The starting design was a 72-residue helical minibinder, and it had no well-defined position on its target, a clostridial ferredoxin. The effects described here, both structures and outcomes, come from a predictive model and may differ from real binding.

Target: MKTLRVKAELCDGCGICELVCSKVNFKKEDREKSAIRISEKTEGYDINVCNQCGECVEVCPTMALHKSKLGVIMIDKDKCVGCFACIGFCPTLSMRMHKDYLEPFKCIACGKCAKECPTEALYIEKL

Starting binder: QKKLSKKEIRRRVYRKFKTPEDLYKFIIKKIKRKMKKKGIKSKKFLKKYKKMLRGGYYSERQIIHILYRVLN

Computed backbone of the complex, before any changes:
């Protein structure tokens, strides 16, 4: 089971993770293309990212969403019809959309943001 | 391909769909057609999806995005 985990109390709000995520996965530094999102709270920061719960798999009408052997929810572009039921059904509101893509996108637990986090607020949890 | 802007989609929504119900019926019809092209029929899903469209699961921006996709 592979998941990106967060220690929000360590986050300083720098936003490097959002730029890293968009650059690595979409070849452009654009926070709208980041699967991980940082927002400011009254005290500190909130880190919103997919926890691989798999609730979206149950709602997908075409079986485009599936769990890998490592427990990461993956999206099959060829099966997706763009209904975005998975976005509305997501309990953590961490399934993303962008106007440039038909299919939704989400964190795939690649770990690149964790490697670049200056306060170690992010880490990959494995089996 | 000629893509409608989000502004133009909003304008067409307010002209064409007199009620939110008409808008949701249109979205459902288009998604059902896309599912059928992939060999999928599911009354259960479409019923749930209609409830989600009505039930505040989507922001206006997300509804406009769904419309953008089903029109293009």
């Amino acid at each position: 089971m592979k998941t990106l985990r967060v220690k929000a109390e360590l986050c300083d709000g720098c936003g490097i993770c959002e730029l890293v995520c968009s650059k690595v996965n979409f070849k452009k530094e654009d926070r709208e293309k980041s699967a991980i999102r940082i927002s400011e709270k009254t005290e500190g920061y909130d880190i919103n990212v997919c926890n691989q719960c798999g609730e979206c798999v149950e709602v997908c009408p075409t079986m485009a969403l599936h769990k890998s052997k490592l427990g990461v929810i993956m999206i099959d572009k060829d099966k997706c019809v763009g209904c975005f039921a998975c976005i509305g059904f997501c309990p953590t509101l961490s399934m993303r959309m962008h106007k440039d893509y038909l299919e939704p996108f989400k964190c795939i637990a690649c770990g690149k943001c964790a490697k670049e986090c200056p306060t170690e607020a992010l880490y990959i949890e494995k089996l | 391909q000629k893509k409608l802007s989000k502004k133009e989609i909003r304008r067409r929504v307010y002209r064409k769909f007199k009620t939110p119900e008409d808008l949701y019926k249109f979205i459902i019809k288009k998604i059902k057609r896309k599912m059928k092209k992939k060999g999928i029929k599911s009354k259960k899903f479409l019923k749930k999806y209609k409830k989600m469209l009505r039930g505040g699961y989507y922001s206006e921006r997300q509804i406009i995005h769904i419309l953008y996709r089903v029109l293009n």

## Mutant 1: K48L

K48L, in the binder's third helix, left predicted binding about the same. Neither lysine nor leucine gave a reliable docking, so the starting design remained the parent sequence.

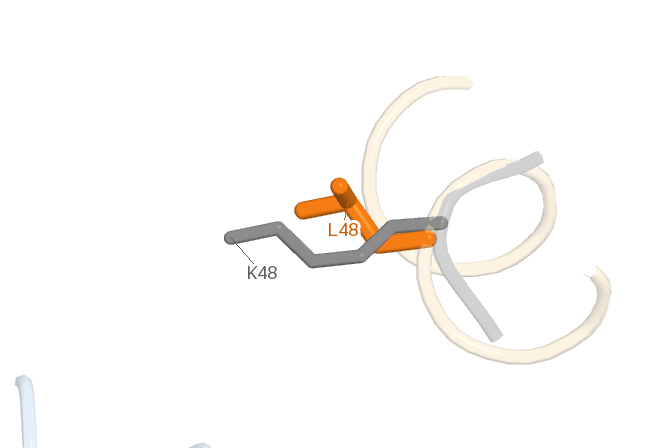
K48L, with the old binder overlaid on the new pose and no target residue near enough to draw; close-ups show old side chains in gray, new ones in orange and target residues in blue. Dashes in these pictures mark polar contacts in a single prediction; some don't hold up in repeat predictions, and the text doesn't count them.

## Mutant 2: I66A

With I66A, in helix 4, computed binding went down. Alanine removed hydrophobic bulk, but with the placement uncertain before and after, no contact could explain the drop.

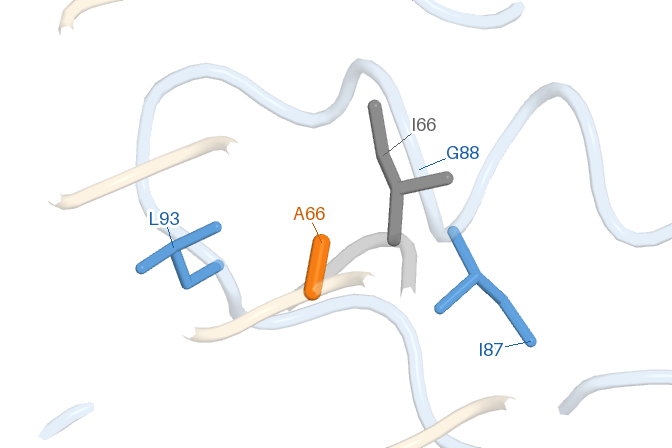
I66A near target I87, G88 and L93, with the old binder overlaid on the new pose.

## Mutant 3: I66R

I66R also made predicted binding weaker, and the binder still had no settled position. Since both a small and a charged replacement did worse, this site may prefer a sizeable hydrophobic side chain.

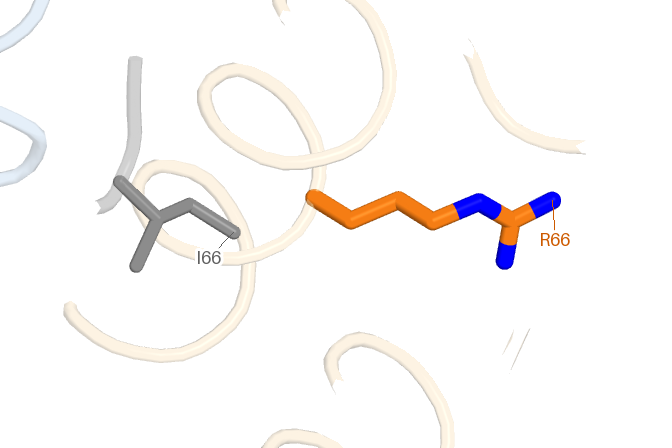
I66R, with the old binder overlaid on the new pose and no target residue within drawing range.

## Mutant 4: R69H

R69H, near the end of helix 4, increased predicted affinity sharply. The binder now took up a defined position, with H69 against target L102. A compact, mostly neutral ring plausibly suited that spot better than a long cation, especially with target K99 nearby. This became the parent sequence.

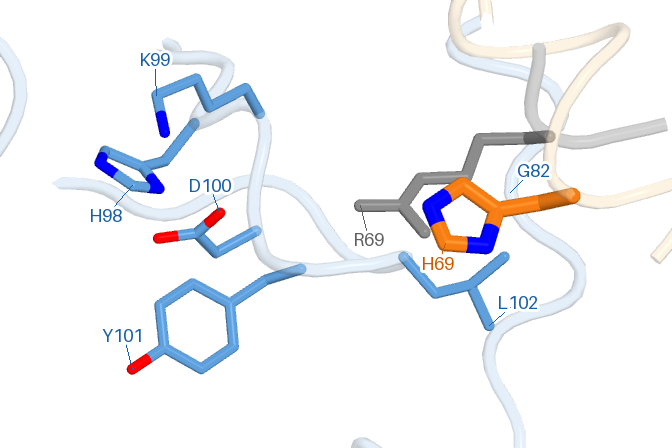
R69H with target G82 and the stretch from H98 to L102.

## Mutant 5: R61K

Predicted affinity was essentially unchanged by R61K, in helix 4. Arginine had formed a salt bridge with target E32 and lain against target M97; lysine kept only the latter contact. The salt bridge apparently mattered little here, and R61 stayed.

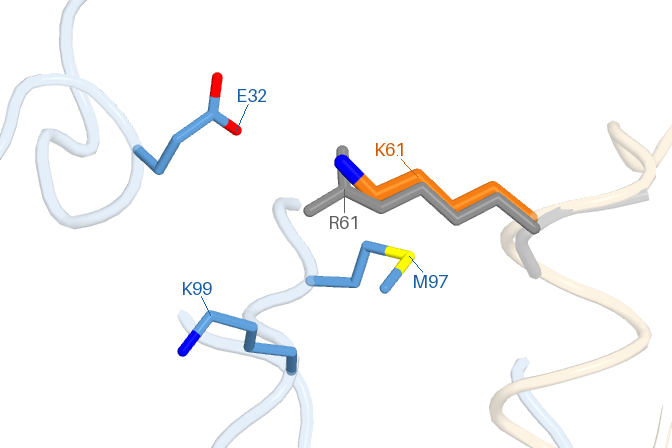
R61K beside target E32, M97 and K99.

## Mutant 6: I40V, Y58F, H65Y

Together, I40V, Y58F and H65Y made predicted binding stronger. In the binder's loops, V40 still touched target T62, and F58 stayed against target F84 and G88 without tyrosine's hydrogen bond to the F84 backbone.

In helix 4, Y65 retained target M97 but gave up histidine's contacts with F84 and K99 and its hydrogen bond to the Y101 backbone. Binder H69 took over that bond and the F84 contact. Binder Y49 also reached target A85, while K38 and R61 lost packing. No one substitution could be credited, and all three were carried forward.

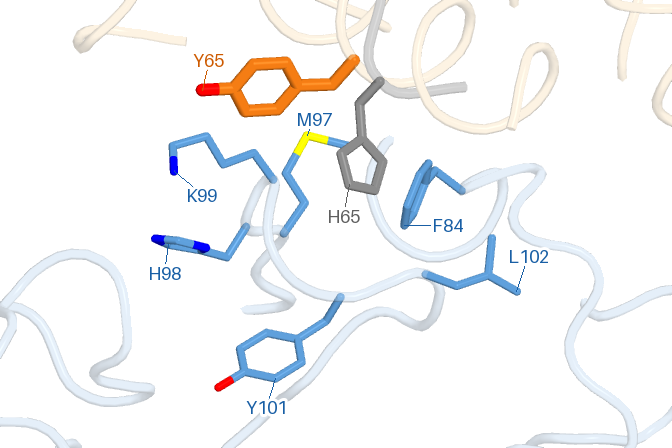
H65Y among target F84, M97, K99 and Y101.

## Mutant 7: F45Y

F45Y, in helix 3, sent computed binding far down. Phenylalanine had rested on target P61, C83 and A85, and tyrosine lost C83. This largely nonpolar patch probably had neither room nor a partner for the added hydroxyl.

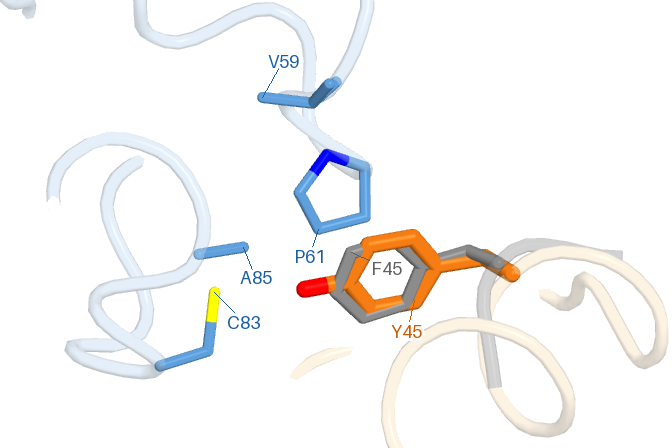
F45Y against target V59, P61, C83 and A85.

## Mutant 8: Q1L, I31V, K34S, M35F

Predicted binding was much weaker with Q1L, I31V, K34S and M35F, and the docking became unreliable. Binder Q1 had only grazed target K99, but helix 2 had covered target C83 with I31, V81 with K34, and P61 and V81 with M35. Shortening two of those side chains while stiffening the third may have spoiled the fit.

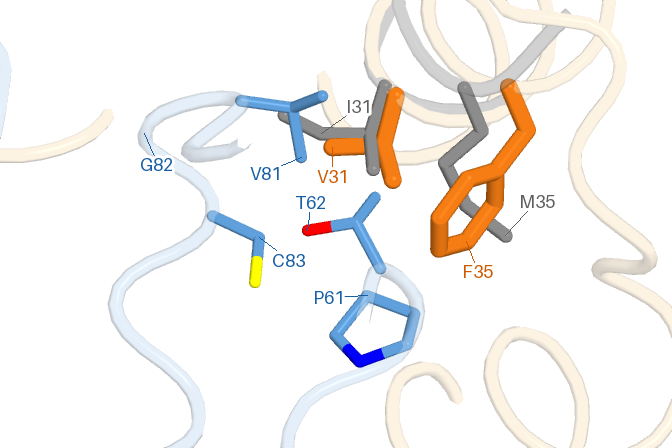
M35F and I31V overlaid on the earlier pose, near target P61, V81 and C83.

## Mutant 9: K32R, K47R, G55A, Q62E

Computed binding went up with K32R, K47R, G55A and Q62E. The first three made no lasting target contact before or after, though alanine may have steadied helix 3. In helix 4, E62 added target I87 to glutamine's contact with M97. Binder R61 regained target M97, and Y65 reached target H98. The individual contributions were unresolved, and the set became the new parent sequence.

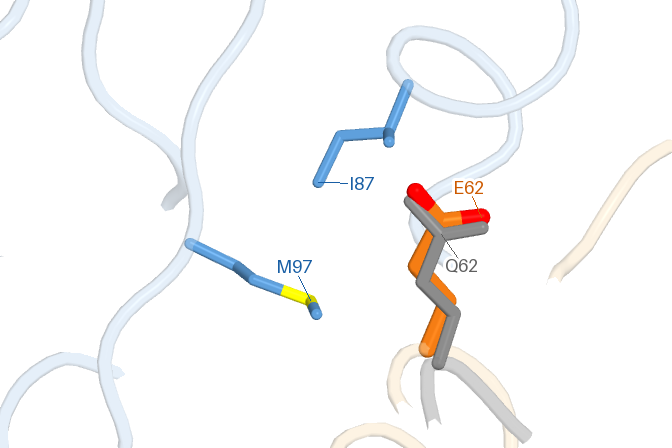
Q62E next to target I87 and M97.

## Mutant 10: Y49W, R61V, E62F, I66V

Combining Y49W, R61V, E62F and I66V decreased predicted affinity greatly and left no dependable pose. Binder Y49 had packed against target C83 and A85 and hydrogen-bonded to the C83 backbone, a bond tryptophan would struggle to copy. Valine could not keep R61's salt bridge, and the other substitutions reshaped helix 4 where it met target C83, F84, I87 and M97. Any of these could have contributed.

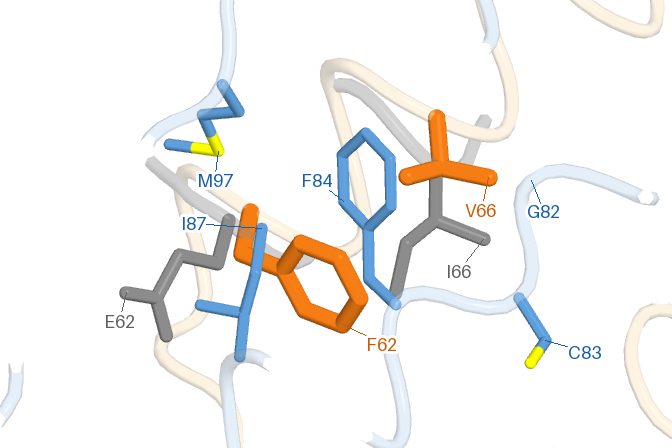
E62F and I66V overlaid on the earlier pose, near target C83, F84, I87 and M97.

## Mutant 11: V40N

V40N alone made predicted binding far weaker. Valine had leaned on target T62 from the loop after helix 2, whereas asparagine left the whole placement uncertain. Isoleucine had made the same contact, suggesting a need for a branched, nonpolar side chain.

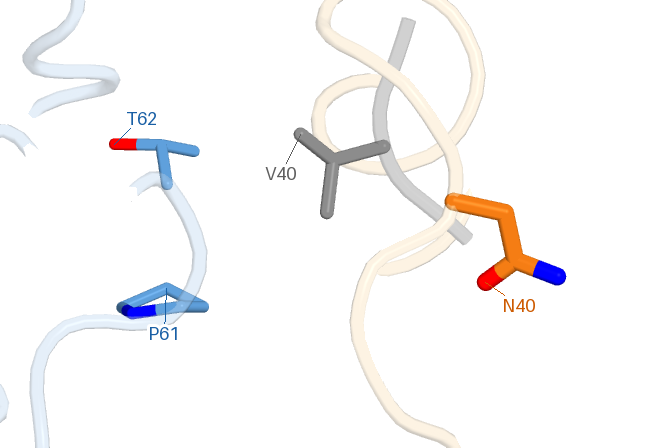
V40N beside target P61 and T62.

## Mutant 12: M35I, F45L, K48F, Y49R

Computed binding went down steeply with M35I, F45L, K48F and Y49R, and no clear docking survived. The original residues had covered target V59, P61, V81, C83 and A85. Removing the binder's rings at 45 and 49 from that patch was a likely cause, though not an isolated one.

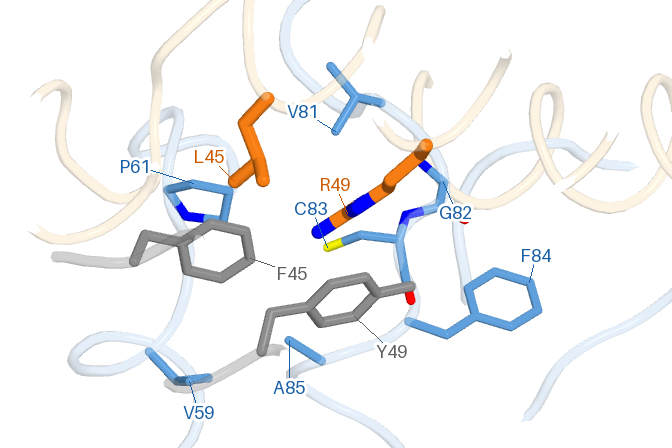
Y49R and F45L overlaid on the earlier pose, near target P61, C83 and A85.

## Mutant 13: K6Y, I31V, E62K, Y65F

K6Y, I31V, E62K and Y65F brought a large decrease in predicted affinity, with the pose again in doubt. Binder K6 had only brushed target K99, while I31 had touched target C83, E62 had met I87 and M97, and Y65 had met M97 and H98. The charge reversal at 62 or the shorter side chain at 31 may have been responsible.

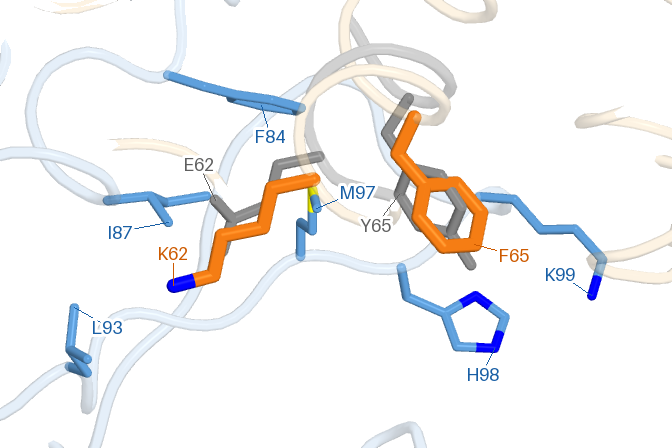
Y65F and E62K near target F84, I87, M97 and H98.

## Mutant 14: K6L

With K6L, in helix 1, predicted affinity increased. Lysine had hardly reached target K99, but leucine packed against it. The swap probably removed repulsion between like charges and gave K99's aliphatic stem a nonpolar neighbor. L6 joined the parent sequence.

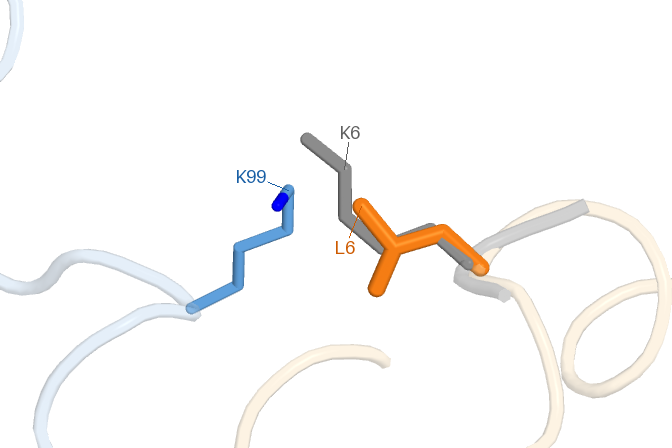
K6L beside target K99.

## Mutant 15: I31A

Predicted binding became much weaker with I31A, in helix 2. Alanine no longer held isoleucine's contact with target C83, likely leaving a gap. Binder K48, R61 and Y65 also lost their respective contacts with target V59, M97 and K99. New contacts from binder K38 to target V81 and from H69 to target F84 did not compensate.

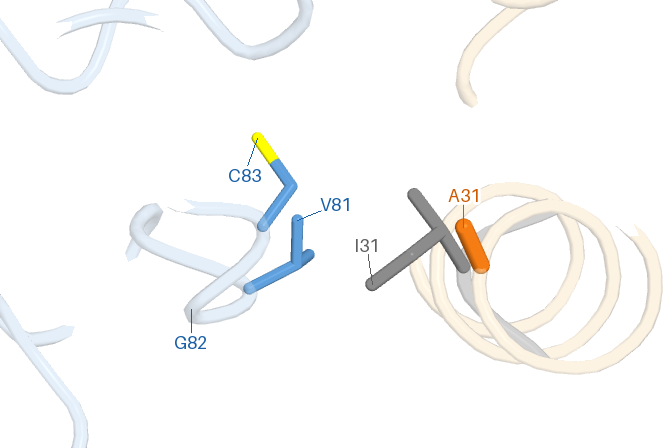
I31A facing target V81, G82 and C83.

## Mutant 16: K34L, F45E, E62Q

K34L, F45E and E62Q drove computed binding far down and left the binder without a reliable position. Binder K34 had touched target V81, and glutamine at 62 had been tolerated earlier. The main suspect was F45E, which replaced the ring over target P61, C83 and A85 with a charge.

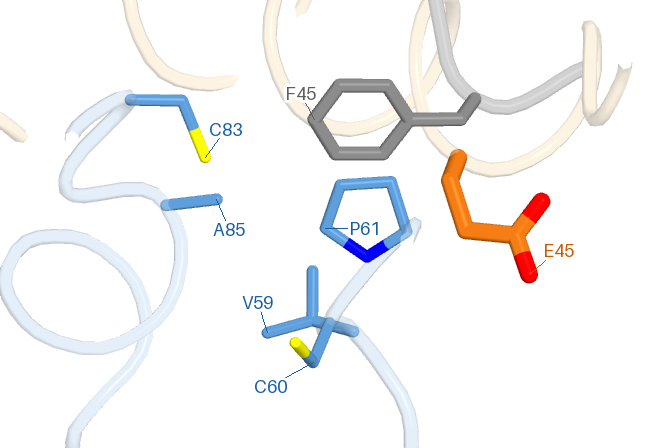
F45E overlaid on the earlier pose, near target P61, C83 and A85.

## Mutant 17: Y65K

Y65K decreased predicted affinity sharply. Tyrosine had spanned target M97, H98 and K99, while lysine kept only M97, and binder E62 lost target I87. A narrow cation was probably a poor substitute for a broad ring beside the positive K99.

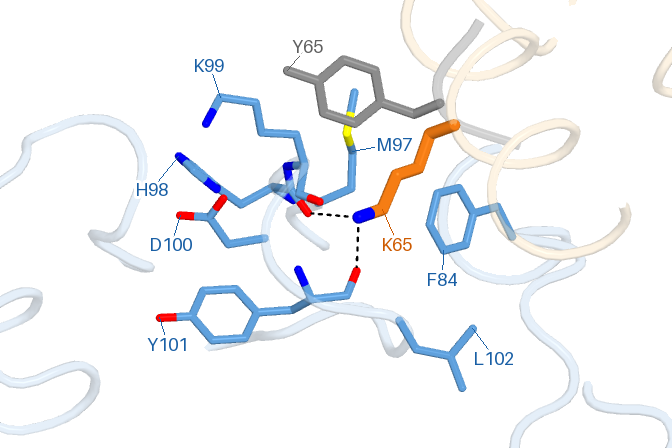
Y65K near target F84, M97, H98 and K99.

## Mutant 18: F45K, M52L, E62Q, H69R

Predicted binding was far weaker with F45K, M52L, E62Q and H69R, and no convincing pose remained. The set put a charge in place of binder F45 and altered M52, which had covered target A85, G88 and F89. It also removed H69, which had touched target K99 and L102 and bonded to the Y101 backbone. Undoing R69H probably hurt, but its share could not be separated.

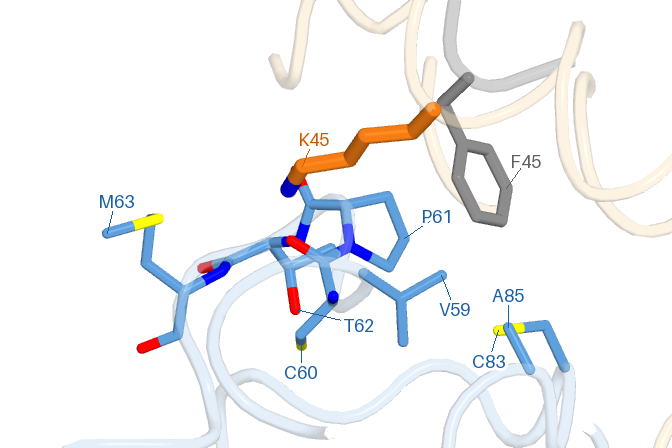
F45K overlaid on the earlier pose, near target P61, C83 and A85.

## Mutant 19: Y65R

Computed binding went down with Y65R, though less than with lysine. Arginine kept target M97 and K99 and traded H98 for F84, while binder Y68 and H69 both lost target K99. Its flat guanidinium may have partly mimicked a ring while still bringing an unfavorable charge.

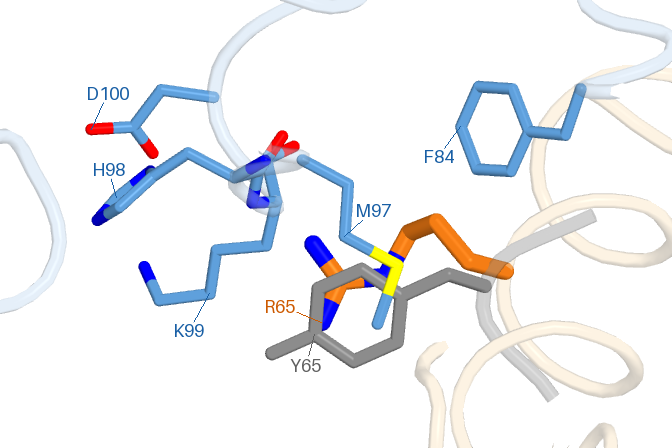
Y65R near target F84, M97, H98 and K99.

## The resulting design

The best design was mutant 14, carrying K6L, K32R, I40V, K47R, G55A, Y58F, Q62E, H65Y and R69H. Its interface was modelled with confidence, and its predicted binding was far stronger than at the start.

Final binder: QKKLSLKEIRRRVYRKFKTPEDLYKFIIKKIRRKMKKKGVKSKKFLRKYKKMLRAGYFSEREIIYILYHVLN

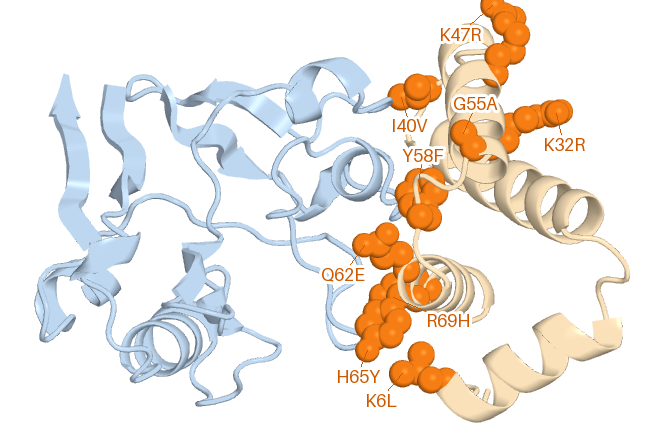
The final complex, with the target pale blue, the binder pale orange and side chains that differ from the start as orange spheres.

## What this target wants

The predictions favored close, mostly nonpolar coverage of target P61, C83, F84 and A85. Single substitutions supported phenylalanine at binder position 45, isoleucine at 31 and a branched hydrophobe at 40, over target T62. Binder Y49, M52, F58 and I66 completed that surface, with less direct evidence for each.

Along target M97 to L102, the predictions favored histidine at binder position 69, tyrosine at 65 and leucine at 6, with backbone hydrogen bonding from H69 to target Y101. The salt bridge from binder R61 seemed dispensable when tested. The things to avoid were positive charges at binder positions 6, 65 and 69, near target K99, polar groups at 40 and 45, and trimming 31 or 66 to alanine.